Student: What is the target?

Tutor: A Roadblock/LAMTOR2 domain-containing protein from Gammaproteobacteria. The site spans a helical face, Asp45 to Leu66, and a strand, Glu71 to Thr77. Structures and binding effects here are computed estimates, not measurements.

Student: The target sequence is: MTESFNQVFSDIESKLKHVKVLNLTTADGFPLFTQCIDGFDIETDKLSAVTSSLTALSKAAAKQLLTSQFESTCIETDKGLLYMIQTNYQDKQCILSMLSGDKPNLAQIRYFMNKLAKYIETATLSADK

The starting 91-residue minibinder is: NDDDVDALALLALLALLRNARNNGGDDDAVREFVREVLSANRRVLRKMANNKDISGIKIRITTKDGTLPFPFPEDEEGAEKFADEINKIIQ

Predicted starting complex, target first:
């Protein structure tokens, strides 16, 4: 079953206010899919590179400091949040990330991003609109 | 599998940081690497905010057993503190 990444973005945007970007990137930093709100321009290659490197640092910290399995990381600011969670897409390790704007609800973001990450593990996605 | 890829990522990161330290690098080399990664993340966040000032930046790492929050480095002092935490990991 093939679903467009634009539809995936629209679905999560309908459930979470202020979603600006949804991105799926391989663990080694290659972008697979990106969708943004209208008029928002972001350098996809840089987004993919920074999410993969920060996730690698976060996985190292989780193993060494907590002796635990990494689940997610985020960068919280007064203007919004970048949320990153591990998933698999077509048997490759990937990072699903979301940029959210002002006053994010972190509990809702975690809930829906966990559900989306599980969906992606068995999905076939397209870049079509 | 996921465990093998996670182990390779961890070993690669730790080897990179240790190599910078052992090959004549010092705490400054580790700080520069960490600073570059975090600066790139800050640039992404500033783009999201249309290059407006952002503040109160925190990194939150969540695992099955807990959460590890850090102040995001704003300057050289902050980068040194975060690099010190990473250096503990690679000992």
């Amino acid at each position: 079953m093939t679903e467009s990444f634009n539809q995936v973005f629209s679905d999560i945007e309908s459930k979470l206010k202020h979603v600006k970007v949804l991105n799926l990137t391989t663990a080694d930093g290659f972008p697979l899919f990106t969708q943004c709100i209208d008029g928002f321009d972001i350098e996809t290659d840089k987004l993919s590179a920074v999410t993969s490197s920060l996730t690698a640092l976060s996985k190292a910290a989780a193993k060494q400091l907590l002796t635990s399995q990494f689940e997610s990381t985020c960068i919280e600011t007064d203007k919004g949040l970048l949320y990153m969670i591990q998933t698999n897409y077509q048997d490759k390790q990937c990072i699903l990330s979301m940029l959210s704007g002002d006053k994010p609800n972190l509990a809702q973001i975690r809930y829906f991003m966990n559900k989306l990450a599980k969906y992606i593990e068995t999905a076939t996605l397209s870049a079509d609109k | 599998n996921d465990d093998d890829v996670d182990a390779l990522a961890l070993l690669a990161l730790l080897a990179l940081l240790r190599n910078a330290r052992n090959n004549g690098g010092d705490d400054d080399a580790v700080r520069e690497f960490v600073r570059e990664v975090l600066s790139a993340n800050r640039r992404v966040l500033r783009k999201m905010a249309n290059n407006k000032d952002i503040s109160g930046i925190k990194i939150r790492i969540t695992t099955k057993d807990g959460t590890l929050p850090f102040p995001f480095p704003e300057d050289e002092e902050g980068a040194e503190k975060f690099a010190d935490e990473i250096n503990k990991i690679i000992q």

Tutor: Every swap alters that binder, and the partners its residues touch are the target's.

Student: The first trial is p.Ala7Ile, p.Arg60Thr and p.Lys64Arg. Ala7 grazes Lys63, Arg60 bonds to Cys74's backbone and salt-bridges Glu76, and Lys64 meets Gln69 and Glu71. Which way does binding move?

Tutor: Predicted binding deteriorates, so the start remains the current lead. No reliable pose emerges, leaving the cause unclear.

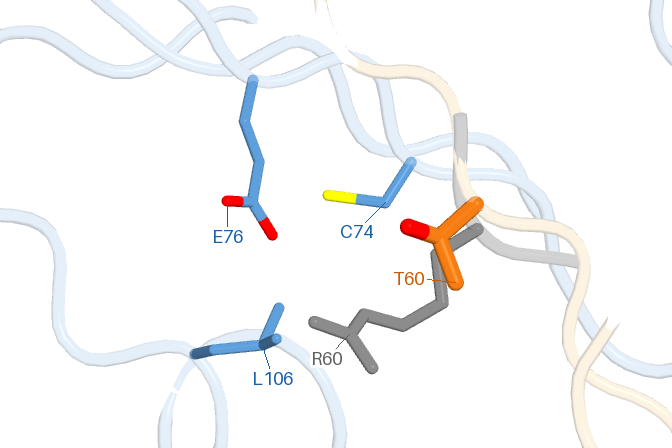
p.Arg60Thr beside target Cys74 and Glu76, with the old side chain gray, the new orange and target residues blue. Only one of the repeated predictions is pictured each time, with dashes for its possible hydrogen bonds; a bond that most other predictions lack is treated as absent in the text.

Student: Next are p.Leu10Trp, p.Asn41Val and p.Ser55Thr. Leu10 touches Ala60 and Lys63, Asn41 touches Val50 and Ile75, and Ser55 hydrogen-bonds to Asp78. How does this compare?

Tutor: It probably outperforms the start and becomes the current lead. Trp10 has no stable partner, Thr55 keeps the Asp78 bonds, and Val41 meets Val50 and Leu54. Replacing an amide on that greasy patch plausibly helps, though no swap is isolated.

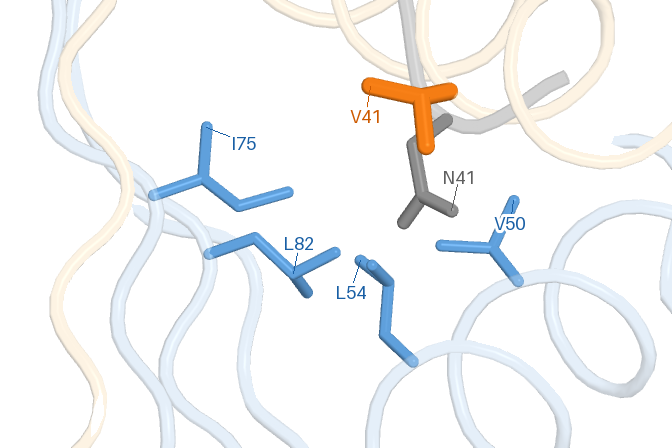
p.Asn41Val near target Val50, Leu54 and Ile75.

Student: Do p.Ala9Met and p.Thr55Arg gain or lose affinity? Ala9 has no regular partner, while Thr55 bonds to Asp78.

Tutor: Neither; predicted affinity is about unchanged, and the current lead stays. Met9 finds no partner either. Arg55 loses side-chain bonding to Asp78 but keeps the backbone bonds, which may be what matters.

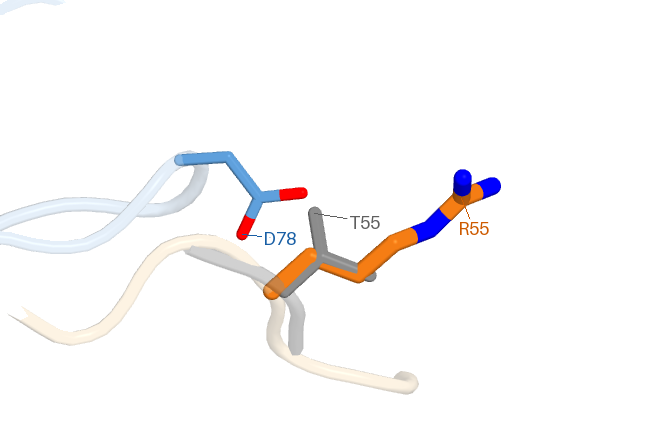
p.Thr55Arg beside target Asp78.

Student: What about p.Ala12Lys, p.Asp65Lys and p.Leu68His? Ala12 lacks steady contact, Asp65 bonds to Ser68, and Leu68 rests on Leu65 and Leu66.

Tutor: Predicted binding improves, and all three enter the current lead. Lys12 stays uninvolved and His68 keeps only Leu66. Lys65 still holds Ser68 and adds hydrogen bonds to Thr67, so its longer reach may contribute.

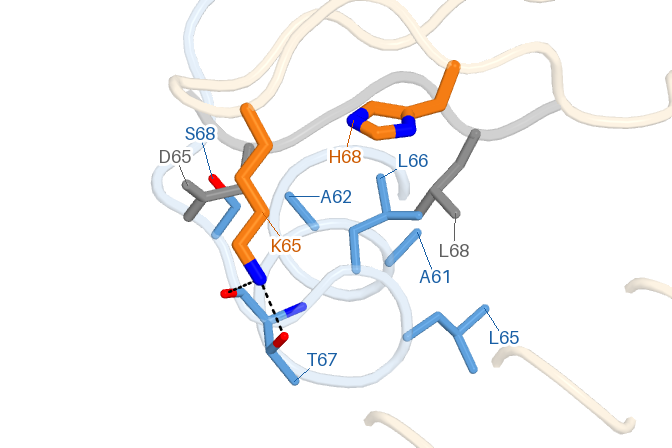
p.Asp65Lys and p.Leu68His near target Leu65, Leu66, Thr67 and Ser68.

Student: How do p.Asp3Asn, p.Val41Phe and p.Lys52Glu compare? Asp3 has no steady partner, Val41 now sits against Ile75, and Lys52 brushes Lys79.

Tutor: They probably underperform the current lead. Asn3 grazes Glu43, Glu52 salt-bridges Lys79, and Phe41 reaches Val50, Leu54, Ile75 and Leu82. However, binder Leu45 loses Ile75, so the ring may crowd its neighbour.

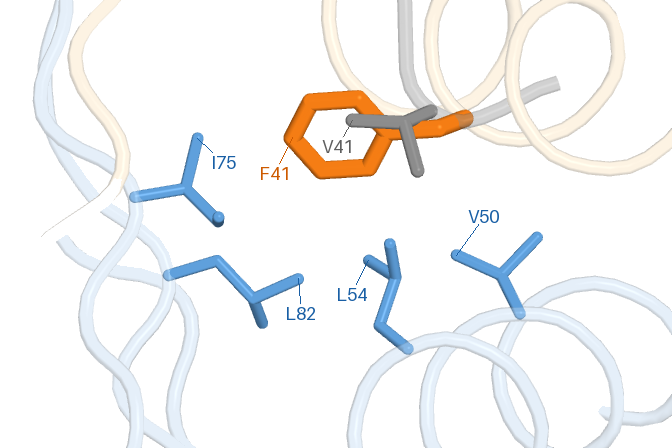
p.Val41Phe among target Val50, Leu54, Ile75 and Leu82.

Student: Take p.Ala7Ile, p.Thr55Arg and p.Thr63Ala. Ala7 has no regular contact, Thr55 holds Asp78, and Thr63 bonds to Ser68 while touching Ala62, Gln69 and Phe70. Is affinity gained or lost?

Tutor: Computed affinity stays about level, so none is kept. Ile7 makes no steady contact, Arg55 retains its backbone bonds, and Ala63 merely leans on Ser68. Thr63's hydroxyl looks dispensable.

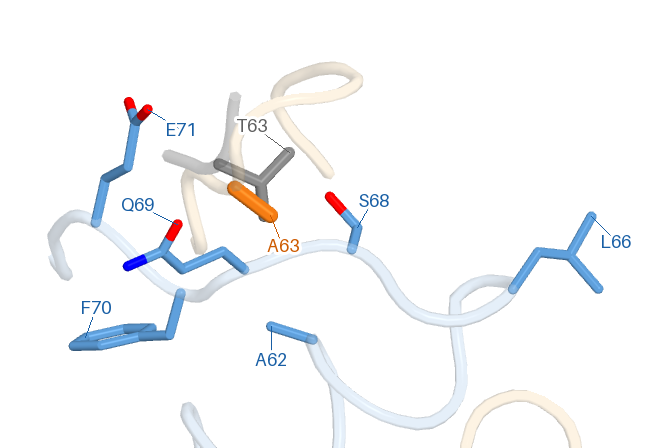
p.Thr63Ala near target Ala62, Ser68, Gln69 and Phe70.

Student: Which direction for p.Val41Phe with p.Met48Phe? Val41 touches Ile75, while Met48 bonds through its backbone to Lys20 and nestles among Lys79, Gly80, Leu81 and Leu99.

Tutor: Downward: modelled binding deteriorates, and both are dropped. Phe41 spreads across its patch, and binder Leu45 again loses Ile75. Phe48 meets Phe40, Gly80, Leu99 and Ser100 but gives up the Lys20 bond. Rigid rings may fit this face poorly.

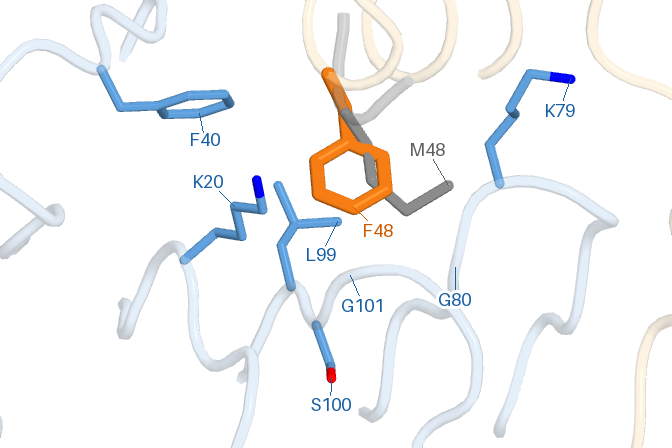
p.Met48Phe near target Lys20, Phe40, Gly80 and Leu99.

Student: And p.Ala49Trp, p.Ile54Leu and p.Lys65Gly? Ala49 and Ile54 touch Lys79, and Lys65 bonds to Thr67 and Ser68.

Tutor: This probably falls short of the current lead. Leu54 adds Thr77, and Trp49 extends to Gly80 and Leu99, perhaps displacing binder Met48, which loses Lys20 and Lys79. Gly65 surrenders the Thr67 bonds, another possible cost.

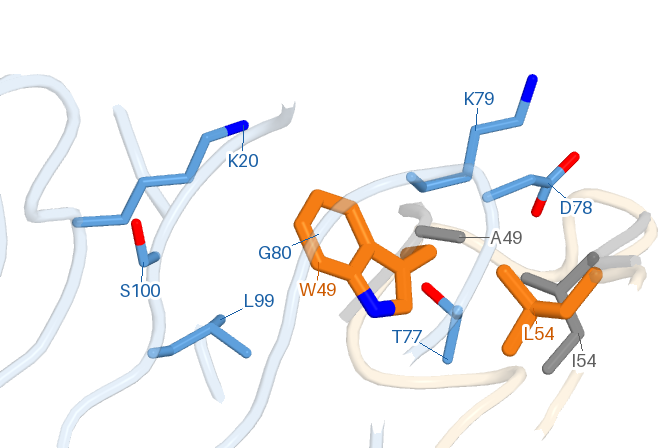
p.Ala49Trp and p.Ile54Leu near target Thr77, Lys79, Gly80 and Leu99, with the old binder laid onto the new pose.

Student: What do p.Val37Ala and p.Thr55Arg do to affinity? Val37 lies against Ser53 and Leu57, and Thr55 bonds to Asp78.

Tutor: The variant is predicted to lose affinity and is set aside. Ala37 only skims Ser53, while Arg55 keeps its backbone bonds. Since Arg55 is tolerated in earlier trials, lost packing at 37 is the likelier cause.

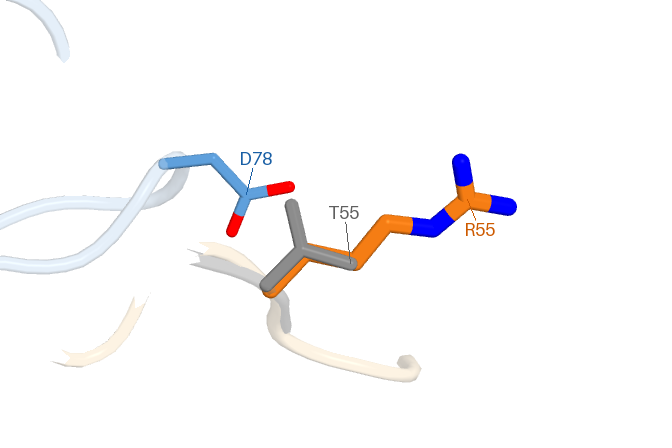
p.Thr55Arg next to target Asp78.

Student: Now p.Leu17Gly, p.Arg18His and p.Leu45Asn. Leu17 grazes Ala56, Arg18 has no steady partner, and Leu45 covers Ile75 and Thr77. Which way?

Tutor: Predicted binding deteriorates sharply, so the current lead stands. Gly17 and His18 lack stable contacts, Asn45 keeps only Thr77, and binder Val44 loses Val50. An amide probably suits Ile75 poorly, and glycine may also loosen the binder's first helix.

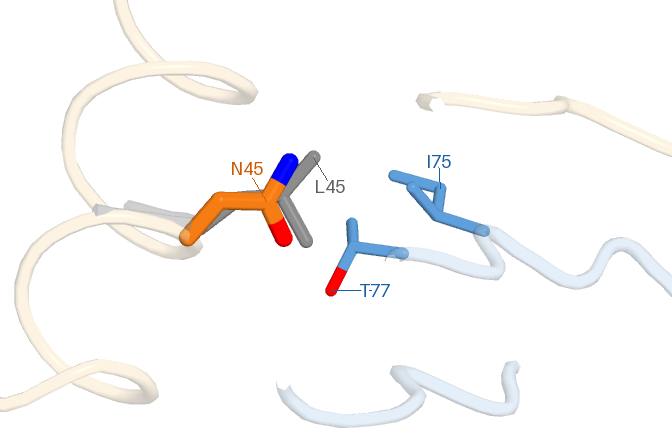
p.Leu45Asn beside target Ile75 and Thr77.

Student: How do p.Met48Glu, p.Thr55Asn and p.Ile59Asn fare? Met48 fills its niche by Leu81 and Leu99, Thr55 holds Asp78, and Ile59 lightly touches Thr73 through Ile75.

Tutor: They probably underperform the current lead by a wide margin. With no trustworthy pose, I can only suspect the cost of burying a charge at 48 or making the strand polar at 59.

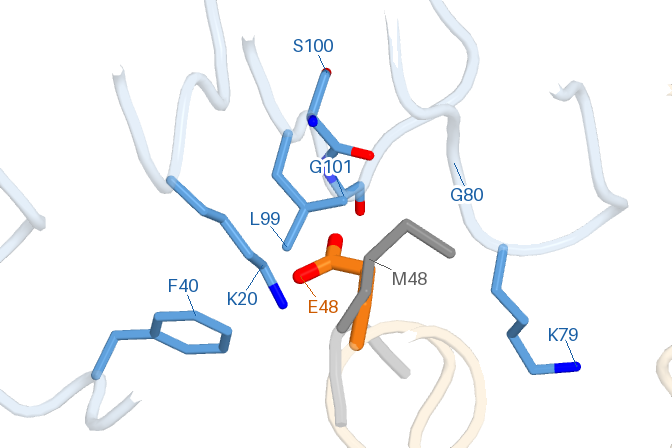
p.Met48Glu near target Lys20, Gly80 and Leu99, with the variant laid onto the earlier design's pose.

Student: Do p.Asp3His, p.Arg18Tyr and p.Ala49Glu gain affinity or lose it? Only Ala49 has a regular partner, Lys79.

Tutor: They lose predicted affinity and are discarded. His3 brushes Leu66, Tyr18 stays uninvolved, and Glu49 touches Lys79 without a salt bridge. Binder Val37, Val44 and Leu45 all shed contacts, though why is unclear.

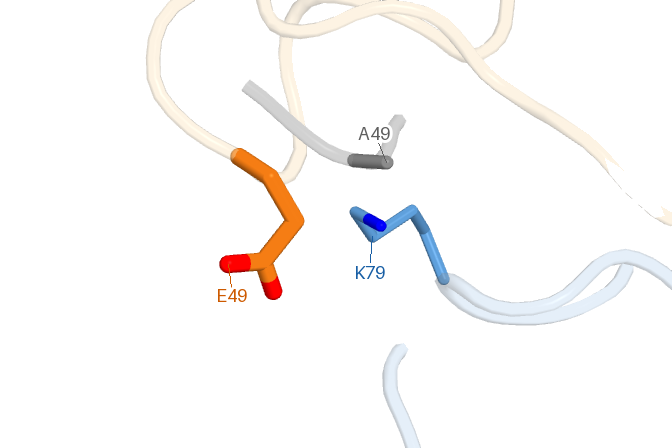
p.Ala49Glu beside target Lys79.

Student: Which direction for p.Phe33Tyr, p.Arg60Phe and p.Ile89Thr? Phe33 touches Ser53, Arg60 pairs with Cys74 and Glu76, and Ile89 meets Ala61, Gln64 and Leu65.

Tutor: No real change is predicted, so the current lead stays. Tyr33 adds Leu57, and Thr89 keeps only Gln64. Phe60 preserves the Cys74 backbone bond and lies against Glu76, suggesting the salt bridge is replaceable.

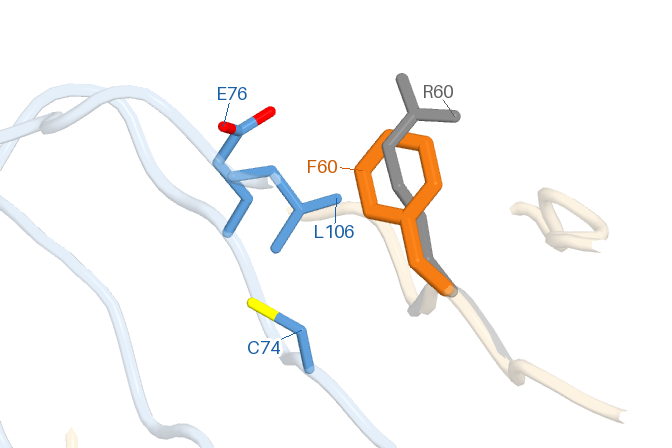
p.Arg60Phe beside target Cys74 and Glu76.

Student: Then p.Ile57Leu, p.Arg60Lys and p.Lys64Tyr? Ile57 rests on Thr77, Arg60 salt-bridges Glu76, and Lys64 bonds to Ser68 and Gln69 and salt-bridges Glu71.

Tutor: This probably underperforms the current lead. Lys60 keeps its salt bridge, but Leu57 only skims the target's strand, and Tyr64 loses the Ser68 bond and the charge pairing with Glu71. Either could be responsible.

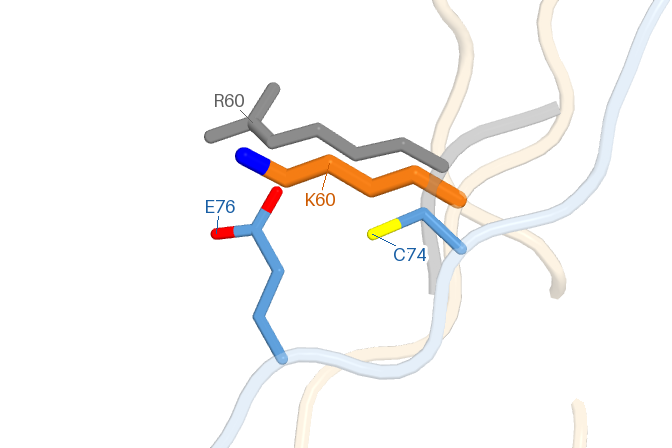
p.Arg60Lys beside target Cys74 and Glu76.

Student: What happens to affinity with p.Ile61Lys, p.Lys65Tyr and p.Ile89Met? Ile61 sits among Ser58, Leu66 and Phe70, Lys65 holds Thr67 and Ser68, and Ile89 touches Ala61, Gln64 and Leu65.

Tutor: Predicted affinity drops steeply, and none is kept. No dependable pose remains. A charge in Ile61's largely hydrophobic pocket is a plausible culprit, but the other swaps may share the blame.

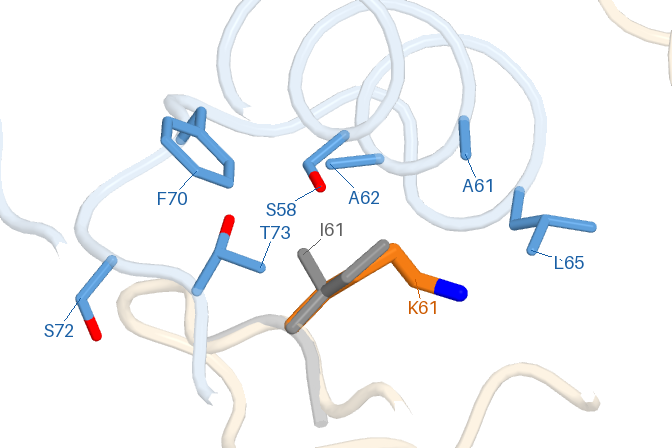
p.Ile61Lys near target Ser58, Leu65 and Phe70.

Student: Which way for p.Leu17Ala, p.Phe33Leu and p.Ile59Thr? Leu17 grazes Ala56, Phe33 touches Ser53, and Ile59 brushes Thr73 through Ile75.

Tutor: Computed binding deteriorates, and the current lead holds. Ala17 and Leu33 lose their contacts, while Thr59 still brushes the strand. Each swap trims hydrophobic bulk, which may weaken the interface or the binder's own core.

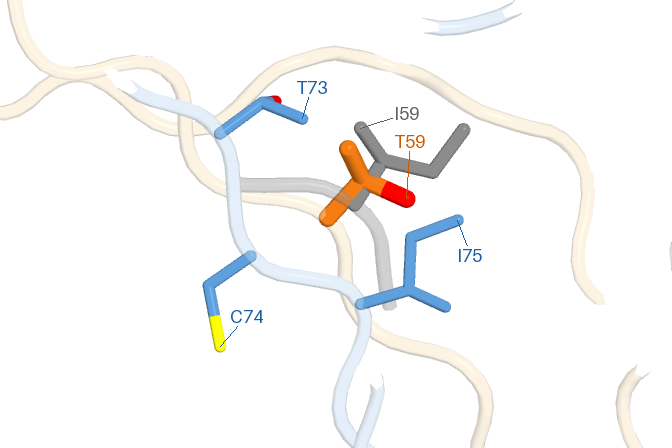
p.Ile59Thr along target Thr73, Cys74 and Ile75.

Student: How do p.Thr63Val, p.His68Leu and p.Ile86Phe compare? Thr63 bonds to Ser68, His68 touches Leu66, and Ile86 touches Leu57.

Tutor: They probably trail the current lead. Val63 reaches Leu66, Leu68 regains Leu65, and Phe86 adds Ala61. Val63 loses side-chain bonding to Ser68, but alanine tolerates that. Binder Lys64 and Lys65 also lose hydrogen bonds to the target's loop, which may matter more.

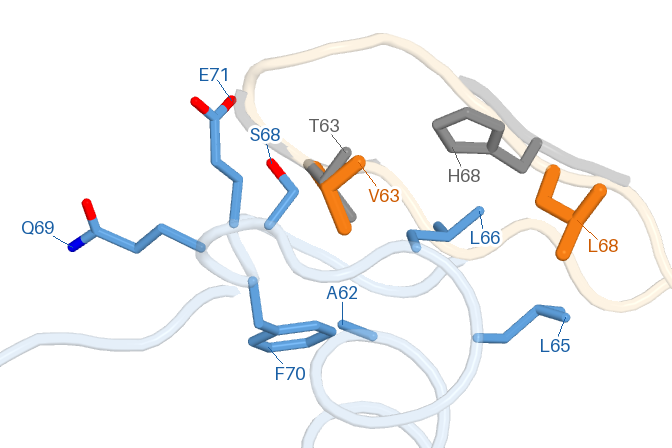
p.Thr63Val and p.His68Leu near target Leu65, Leu66 and Ser68.

Student: Do p.Trp10Ala and p.Leu38Phe gain or lose affinity? Trp10 now rests on Ala49, and Leu38 has no steady partner.

Tutor: They gain a great deal of predicted affinity and enter the current lead. Phe38 reaches Leu57, Ala10 meets Asp45, and binder Leu13 settles onto Ala49 and Val50. Removing tryptophan may let the first helix sit closer while phenylalanine fills a gap, but their shares cannot be separated.

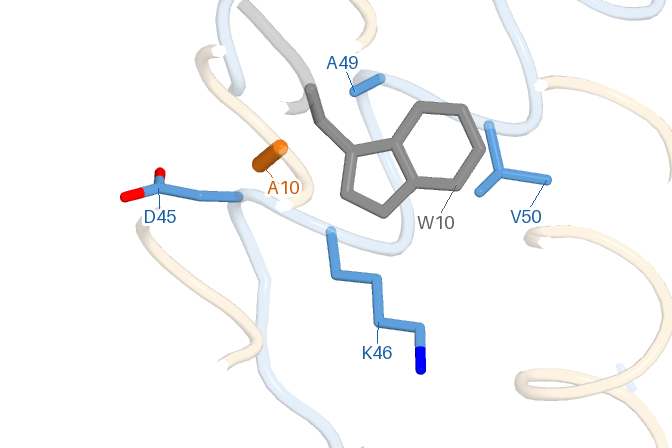
p.Trp10Ala near target Asp45, Lys46, Ala49 and Val50.

Student: Which design is best overall?

Tutor: That one, predicted to bind far better than the start. It carries p.Leu10Ala, p.Ala12Lys, p.Leu38Phe, p.Asn41Val, p.Ser55Thr, p.Asp65Lys and p.Leu68His.

Its sequence is: NDDDVDALAALKLLALLRNARNNGGDDDAVREFVREVFSAVRRVLRKMANNKDITGIKIRITTKKGTHPFPFPEDEEGAEKFADEINKIIQ

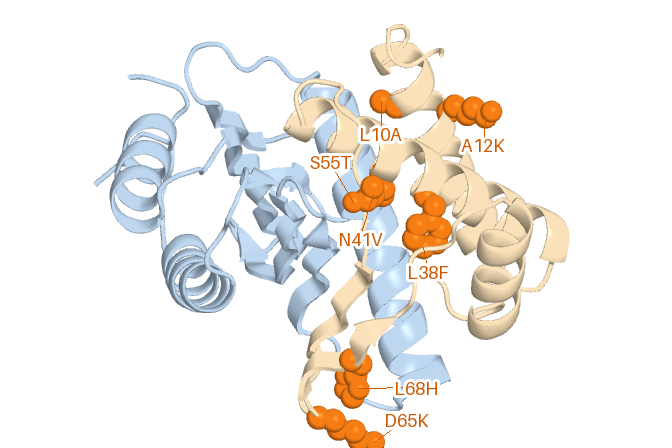
The final complex, target pale blue and binder pale orange, with side chains that differ from the start as orange spheres.

Student: So what does this target want?

Tutor: The predictions favor fitted hydrophobic packing beside a backbone-paired strand, though grouped swaps make individual preferences tentative. On the binder, that means Val37, Phe38, Val41 and Leu45 over target Val50, Leu54, Leu57 and Ile75, flexible Met48 by target Leu99, and a small residue at 10.

Binder positions 58, 60 and 62 pair with the target's strand, with hydrophobic Ile59 and Ile61 between them. Binder Lys65 offers hydrogen bonds to target Thr67, while 55 and 60 seem to rely more on backbone bonds than on side chains.

The predictions disfavor rings at binder 41 and 48, shrinking 37, and polar or charged residues at 45, 48, 59 and 61. Extra contacts appear to offer little when their neighbours lose their hold.